# Fitting a minibinder to a BRO family protein

A tyrosine projects from a helix of the target, offering a ring to pack against and a hydroxyl for hydrogen bonds. The target is a BRO family protein from Eubacteriales, or possibly one domain of it, and the binder is a helical protein of 94 residues. All structures and binding effects described here are predicted by computation, not measured in a laboratory.

Target sequence: MKYYTAEEAAKKLKVSTGHVYELVKRGQIKKKEGMGRSIRIPSTELGKVSTERNYFTYNAEKIEVINTHLGKVRKLKSDDLFVCVDIIKAIGIKDSYAIVKAIDKKYTRLLNRNEAKELGIFVNQCGILVITYNGLKEYSKRSMSPISWDKFLKELKVNYYEQVEFKEEKESNQLINMFEGHKVEMIQENGQVLFELYSTGMALGYIKTDTKNSVQGVPKIYERPFKSRIDKVLENADIEPFVHDVRKYLTEEQLYDFMLEAKTEKCKSFRKWVTNEVLPGIRKTGGYVDNSNKFVDNYFSNLSLETKQIIKQELENKNEELFIQKEKIDKQLTENIKVIKQIENTL

Starting binder: MDNLDKLSEFAQFLYNDDEFDDAFIAFFYLSLEYAKEYDDAQEDFYKNPEDGETDEEFKERLERIFQKYLPRFRKLLEKFEDEEIMEEFERLMS

Structure prediction before any mutation:
Amino acid sequence: MKYYTAEEAAKKLKVSTGHVYELVKRGQIKKKEGMGRSIRIPSTELGKVSTERNYFTYNAEKIEVINTHLGKVRKLKSDDLFVCVDIIKAIGIKDSYAIVKAIDKKYTRLLNRNEAKELGIFVNQCGILVITYNGLKEYSKRSMSPISWDKFLKELKVNYYEQVEFKEEKESNQLINMFEGHKVEMIQENGQVLFELYSTGMALGYIKTDTKNSVQGVPKIYERPFKSRIDKVLENADIEPFVHDVRKYLTEEQLYDFMLEAKTEKCKSFRKWVTNEVLPGIRKTGGYVDNSNKFVDNYFSNLSLETKQIIKQELENKNEELFIQKEKIDKQLTENIKVIKQIENTL
Amino acid sequence: MDNLDKLSEFAQFLYNDDEFDDAFIAFFYLSLEYAKEYDDAQEDFYKNPEDGETDEEFKERLERIFQKYLPRFRKLLEKFEDEEIMEEFERLMS
């Protein structure tokens, strides 16, 4: 296989060298990986390239393209996420942020330019919005678009597995402890306790009181973390927080560095609470979690009887849902085995 | 870090906080106007190679476009009267 420099490819394509760099940047031609700053383009890439701009780009290893009667929609293979610009084009609206305004943010994510580049998605904006299948179902309830939402959603579901409680099991590994009326979220990762950055910051006194407008004009007053001030402490102390599931966490060592820089009135009592109550409590529960239910049971020793009863009922309900899902899977396996046996009988 | 990467990081900052939803929407719409002018400049550059504009001259043209929008971004964000928004924007643009 022959490889071309950017200059050689430009001559072959009868365009500028700068245009070749843009075609590589947009993902319209592929370069040989592992060459550092050197660009080497396989000769096979030149035969299939158009010099016209192509805004519908993707990395086929990470993106699945779903053909619908309304158009093509890019879906992330690793997650239940659909590219919003493809959705707005399909349903006939021009503004992807109309979707963000209409539904809860838990259904959407803003991918930054680096994340979009890894997915091979062309970005000439500040970022790319993606939305879950469930977010599309919620949006369909409010949409004014004159389409058959049932048909469109079914087409998007073709390689979609229904969301299972595995994400909820991941959330059940979280630890929540109260410090002076503030919830401090924690997780265990590789035998290490990690402290969620912004809930910890609130407990240390980085609180912003704000008013959120309601649709019907009744102002709601709430407390939230003063994120910019918390981030400033990280910067001043040269702390790189651990990122897990889009949330930021501090190790115990980083937490102490954070408190030394922050010097808030609550730091001394918070440090005592961590060392005297939190860490010993976690160590008494063994620190190792082989499943989320067993870890939750070990954590519950300090909860009221009423709270334990509520959680017990919720877990029983989740088990019933899992049993239903298991029956669906067993039925599919039985059907597949039947077909395999039929095929074997024809060999 | 190029100028679109700086704007992208700031957009993420606004997006991550529900309190900043109105600022995010306003910022994103202005950024779309910038992105359209940026795109039009790229199209013009690639479609007219005989004009003799070098890659370096084109990069300077893109920078002039960004500098035209930068005060518009500041004026827009100042309307929200939020110290946290302005502190983060100026941190990223410095």

Each design mutates the running best, initially the starting binder, and is compared with it. Residues belong to the binder unless marked as the target's.

## Phe27→Asn and Asp55→Glu

Phe27 rests against target Cys126, while Asp55 has no lasting contact. What happens when they become asparagine and glutamate?

The pair is predicted to weaken binding and is dropped. The binder cannot be placed reliably, so losing the ring's packing is only a possible explanation.

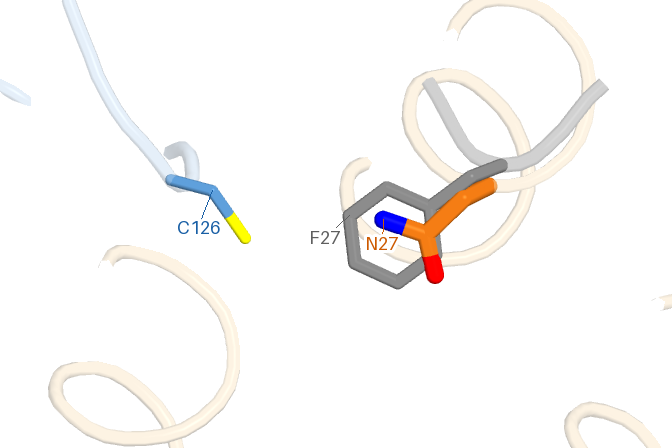
Phe27→Asn near target Cys126, with the old side chain gray, the new one orange and the target blue. Dashes in these pictures mark polar contacts in a single prediction; the text counts only contacts that most of the models share.

## Phe24→Asn

Phe24 lies against target Tyr97 and Leu110. How does a small, polar asparagine fare there?

The calculation strongly favors it, and this design becomes the running best. Asn24 gives up target Leu110 but hydrogen-bonds to target Tyr97, and Asp5 gains a salt bridge to target Lys117. These polar contacts may outweigh the lost packing in this particular design.

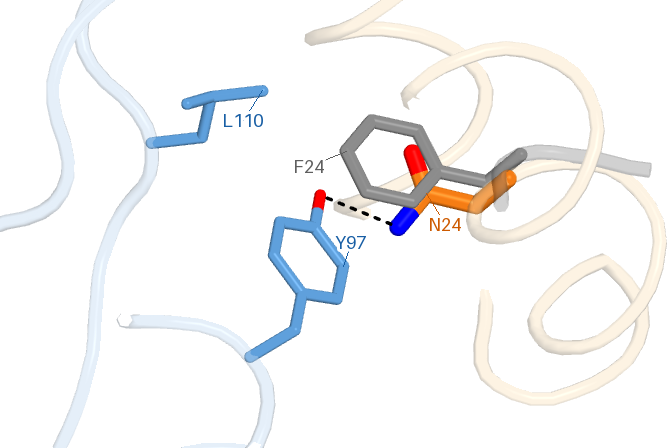
Phe24→Asn beside target Tyr97 and Leu110.

## Glu43→Gln

Glu43 only grazes target Arg53. Does changing it to uncharged glutamine matter?

It is predicted to impair binding severely, so Glu43 stays. No dependable arrangement of the complex emerges. Lost attraction to the arginine could contribute, but so faint a contact does not explain so large an effect.

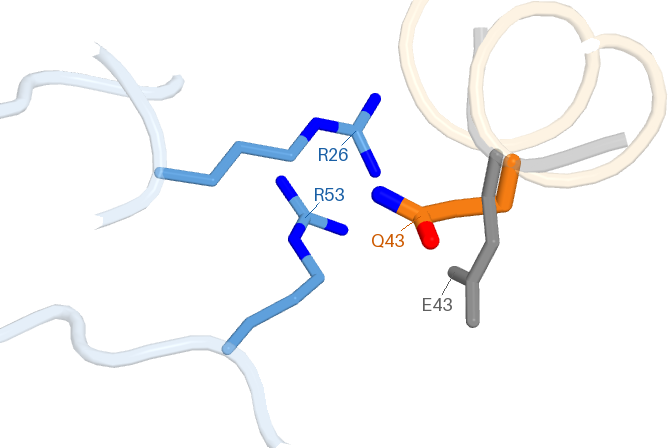
Glu43→Gln laid onto the earlier design's pose, with target Arg26 and Arg53.

## Ile25→Glu and Phe28→Trp

Ile25 and Phe28 both touch target Tyr97. What do an acid and a larger ring do in their places?

Together they are predicted to stabilize the complex, and both are carried forward. Each still meets the tyrosine, while Glu25 adds a salt bridge to target Lys101 and Trp28 reaches target Leu129. Charge pairing and broader packing may both help, but this design cannot separate them.

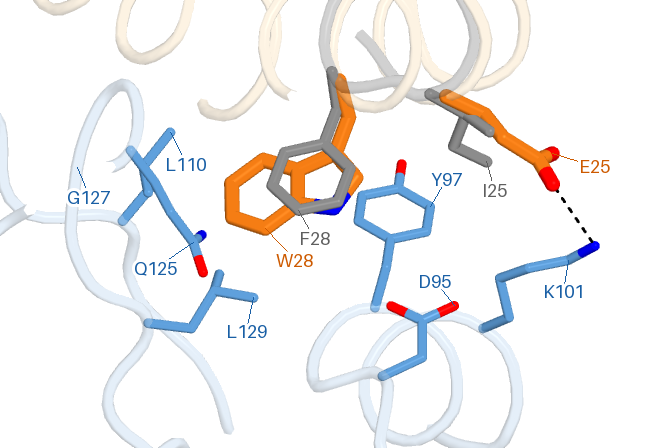
Ile25→Glu and Phe28→Trp among target residues including Tyr97, Lys101 and Leu129.

## Lys47→Tyr

Lys47 brushes target Thr51 and Glu52. What does a tyrosine change?

Predicted binding stays about level, and the running best stands. Tyr47 leans on target Val15, but this contact at the rim apparently adds little.

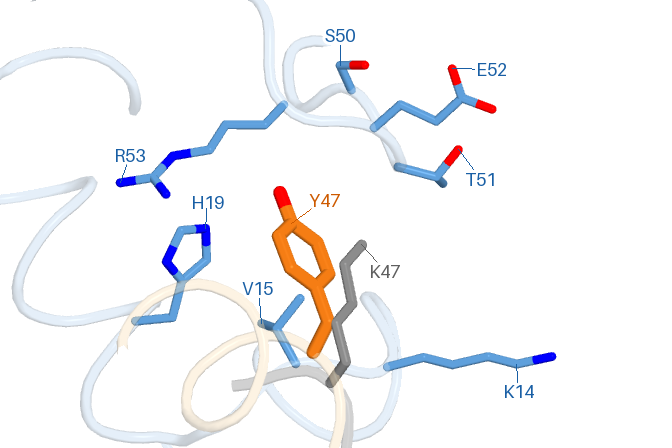
Lys47→Tyr with target neighbors including Val15, Thr51 and Glu52.

## Asn24→Phe and Glu43→Asn

Asn24 touches and hydrogen-bonds to target Tyr97, and Glu43 skims target Arg53 and Tyr55. What if phenylalanine returns at 24 while 43 becomes asparagine?

The combination is predicted to strengthen binding and becomes the running best. Phe24 again covers target Tyr97 and Leu110, and Asn43 hydrogen-bonds to target Tyr55. The short amide may fit where the longer glutamine does not, and the preference at 24 may depend on its new neighbors, Glu25 and Trp28. Neither mutation can be credited alone.

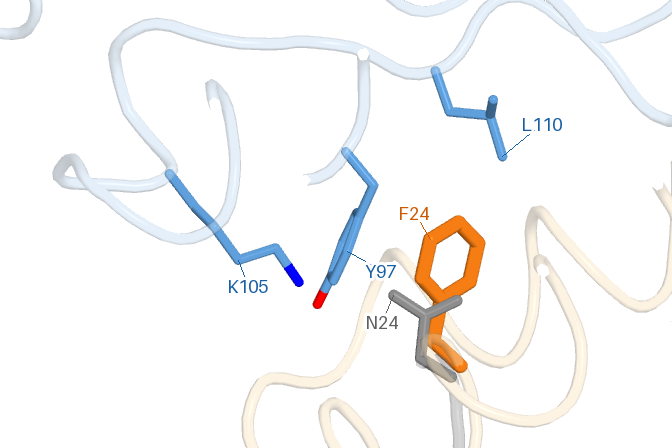
Asn24→Phe with target Tyr97, Lys105 and Leu110.

## Glu87→Phe

Glu87, on the fourth helix, has no consistent partner in the target. Does phenylalanine find one?

The calculation shows no clear preference, and Glu87 is kept. Phe87 also makes no stable contact, probably because no target surface is near enough to bury its ring.

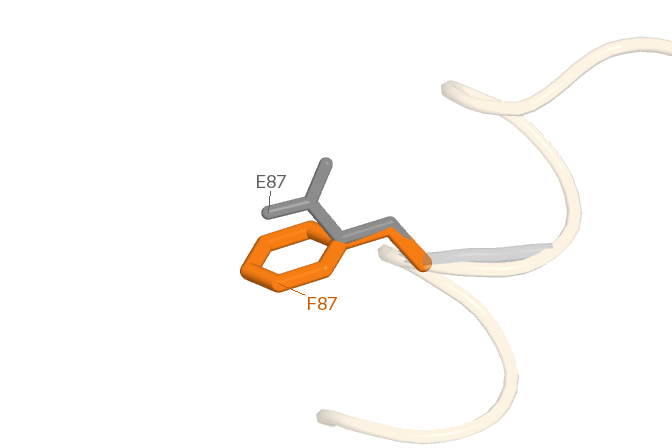
Glu87→Phe, with the old binder laid onto the new pose and no target residue close enough to draw.

## Phe20→Ile

Phe20 sits in a loop without a regular target contact. What is the effect of isoleucine?

The complex is predicted to be about as stable as before, so Phe20 remains. Ile20 just reaches target Arg224, which suggests that neither side chain does much across the interface.

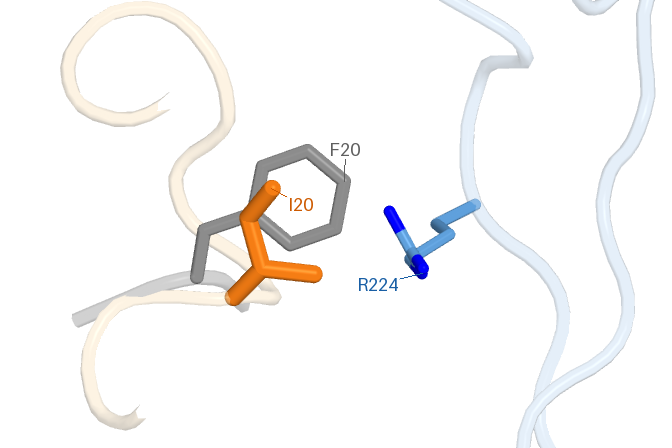
Phe20→Ile near target Arg224.

## Leu7→Ile and Asp18→Gly

Leu7 lightly touches target Cys126, and Asp18 forms a salt bridge with target Lys105. How do isoleucine and glycine compare?

Predicted binding hardly moves, and neither is adopted. Ile7 keeps the faint contact, while Gly18 loses the bridge. Asp21, which pairs with the same lysine in the starting binder, may cushion that loss.

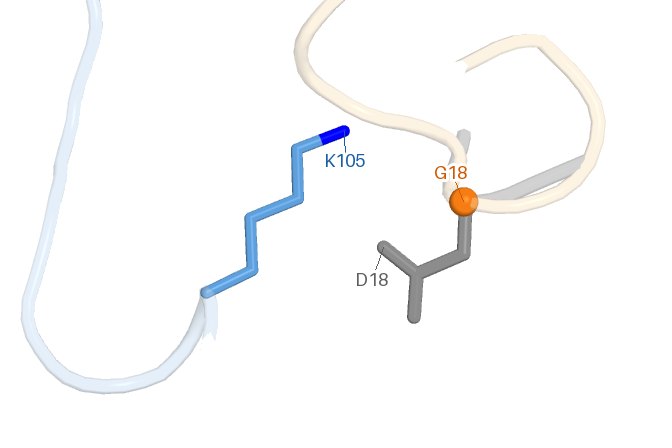
Asp18→Gly beside target Lys105.

## Lys47→Thr

In the current running best, Lys47 rests on target Thr51 and forms a salt bridge with target Glu52. What follows from shortening it to threonine?

The calculation rates the two designs about equally, leaving Lys47 in place. Thr47 holds neither contact. Water competes for exposed charges, which may make this bridge worth little.

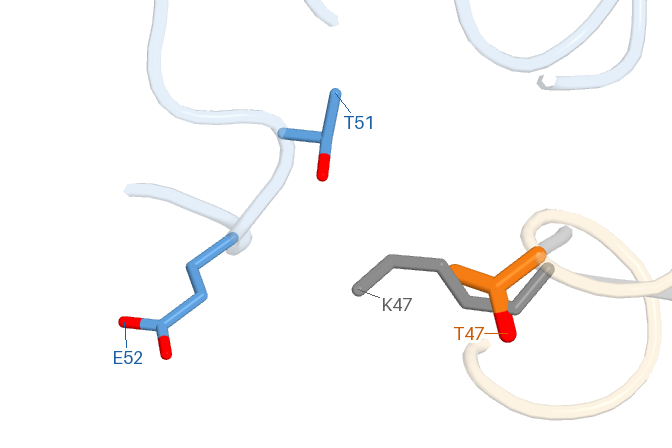
Lys47→Thr with target Thr51 and Glu52.

## Glu25→Asn and Glu88→Ala

Glu25 touches target Tyr97 and pairs with target Lys101, whereas Glu88 has no persistent contact. What happens with asparagine and alanine instead?

Binding is predicted to be much the same, and both glutamates stay. Asn25 keeps the tyrosine contact without the salt bridge, and Ala88 grazes target Ser228. The bridge seems dispensable, though new hydrogen bonds from the first helix may compensate.

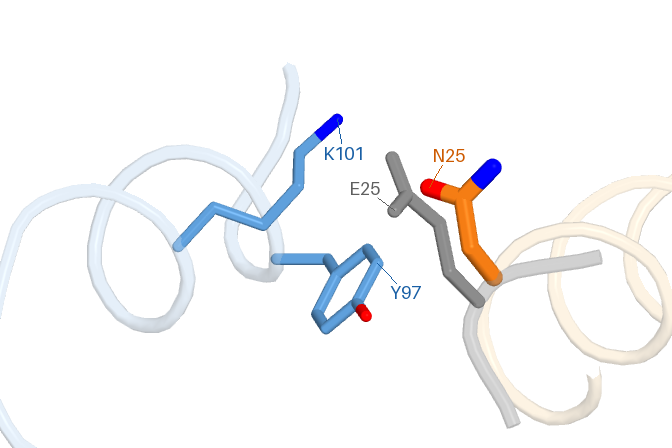
Glu25→Asn beside target Tyr97 and Lys101.

## Glu33→Arg

Glu33 does not steadily engage the target. Does reversing its charge make a difference?

The calculation finds essentially none, and the running best is unchanged. Arg33 also lacks a partner, so this position probably lies outside the binding face.

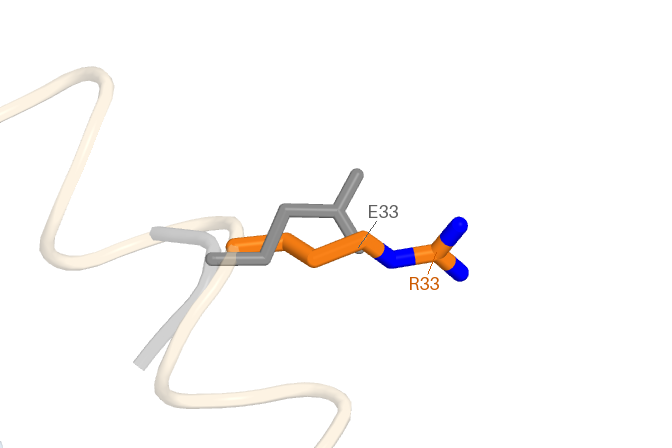
Glu33→Arg, with no target residue near enough to draw.

## Tyr29→Arg

Tyr29 lies against target Asp95 and hydrogen-bonds to it. How does arginine do opposite this acid?

It is neither favored nor disfavored by the calculation, so Tyr29 is retained. Arg29 makes a salt bridge with target Asp95, apparently trading one polar interaction for another of similar value.

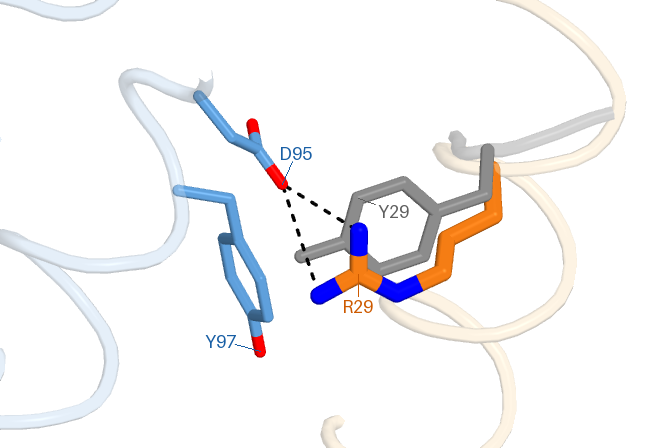
Tyr29→Arg with target Asp95 and Tyr97.

## Glu9→Phe

Glu9, on the first helix, has no settled contact in the running best. What does phenylalanine do here?

It is predicted to improve binding, and the design becomes the running best. Phe9 lies across target Asn112 and Asn114, while Gln12 gains hydrogen bonds to target Asn112 and the backbone of target Leu110. Flat amide groups can pack against an aromatic ring, which may help seat this helix despite some contacts lost elsewhere.

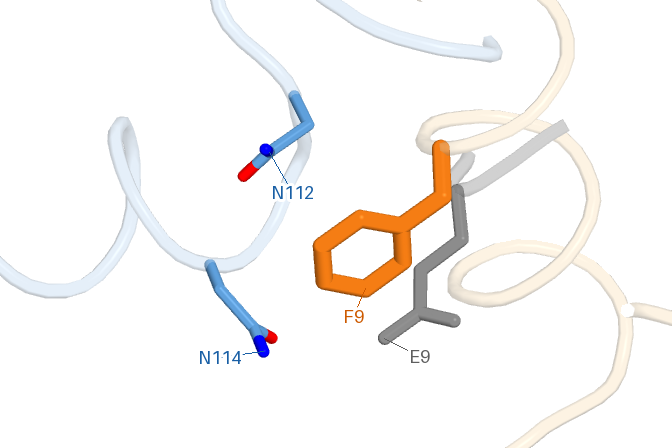
Glu9→Phe with target Asn112 and Asn114.

## Ser8→Met and Asn43→Trp

Ser8 nestles among target Asn112, Arg113 and Cys126, hydrogen-bonding to the arginine's backbone. Asn43 hydrogen-bonds to target Arg53 and Tyr55. What comes of enlarging them to methionine and tryptophan?

The pair is predicted to destabilize the complex greatly and is discarded. Met8 reaches target Val123, and Trp43 spreads over target Thr51, Glu52 and Arg53. However, the hydrogen bonds at both positions vanish, and Phe9 loses its packing. The added bulk probably displaces well-fitted contacts, though either mutation could be responsible.

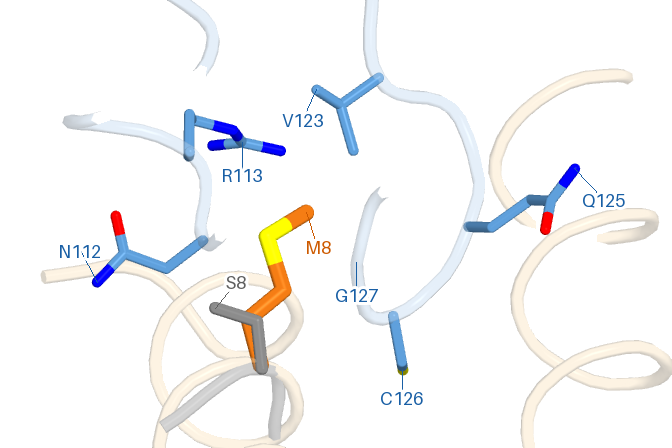
Ser8→Met, with the old binder laid onto the new pose, among target residues including Asn112, Arg113, Val123 and Cys126.

## Glu9→Phe, Ile25→Glu, Phe28→Trp and Glu43→Asn together

The best design overall carries these four mutations, with position 24 back at phenylalanine. The calculation strongly favors it over the starting binder, and its interface is predicted with confidence.

Final binder: MDNLDKLSFFAQFLYNDDEFDDAFEAFWYLSLEYAKEYDDAQNDFYKNPEDGETDEEFKERLERIFQKYLPRFRKLLEKFEDEEIMEEFERLMS

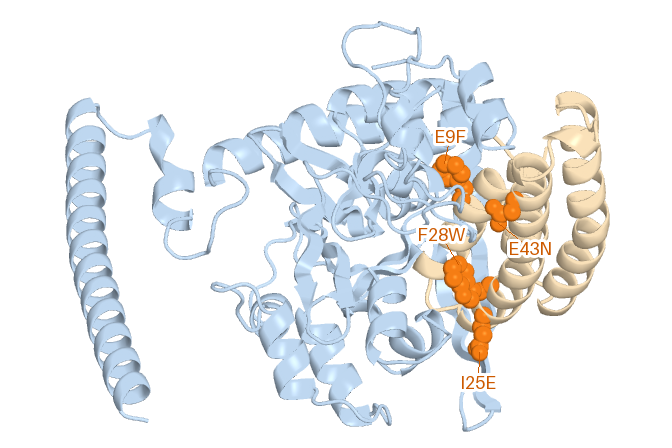
The final complex, with the target pale blue, the binder pale orange and side chains that differ from the start as orange spheres.

## What this target wants from a binder

Around target Tyr97 and Leu110, the predictions favor aromatic packing from Trp28 and Phe24, although asparagine is strongly preferred at 24 in the starting sequence. Nearby, position 25 accepts glutamate or asparagine, and position 29 accepts tyrosine or arginine opposite target Asp95.

On the first helix, they favor a small hydrogen-bonding residue at 8 and an aromatic ring at 9 against target Asn112 and Asn114. At 43, the favored design presents a short amide to target Arg53 and Tyr55. It also packs Tyr15 against target Leu110 and Leu129, and sets Asp5, Asp21 and Glu84 opposite the target's positive charges, though no variant tests those positions.

The predictions argue against glutamine at 43, bulky residues at 8 and 43 together, and Phe27→Asn combined with Asp55→Glu. The mutations tried at 7, 18, 20, 33, 47, 87 and 88 leave predicted binding about the same, so gaining or losing a contact does not by itself decide how a design fares.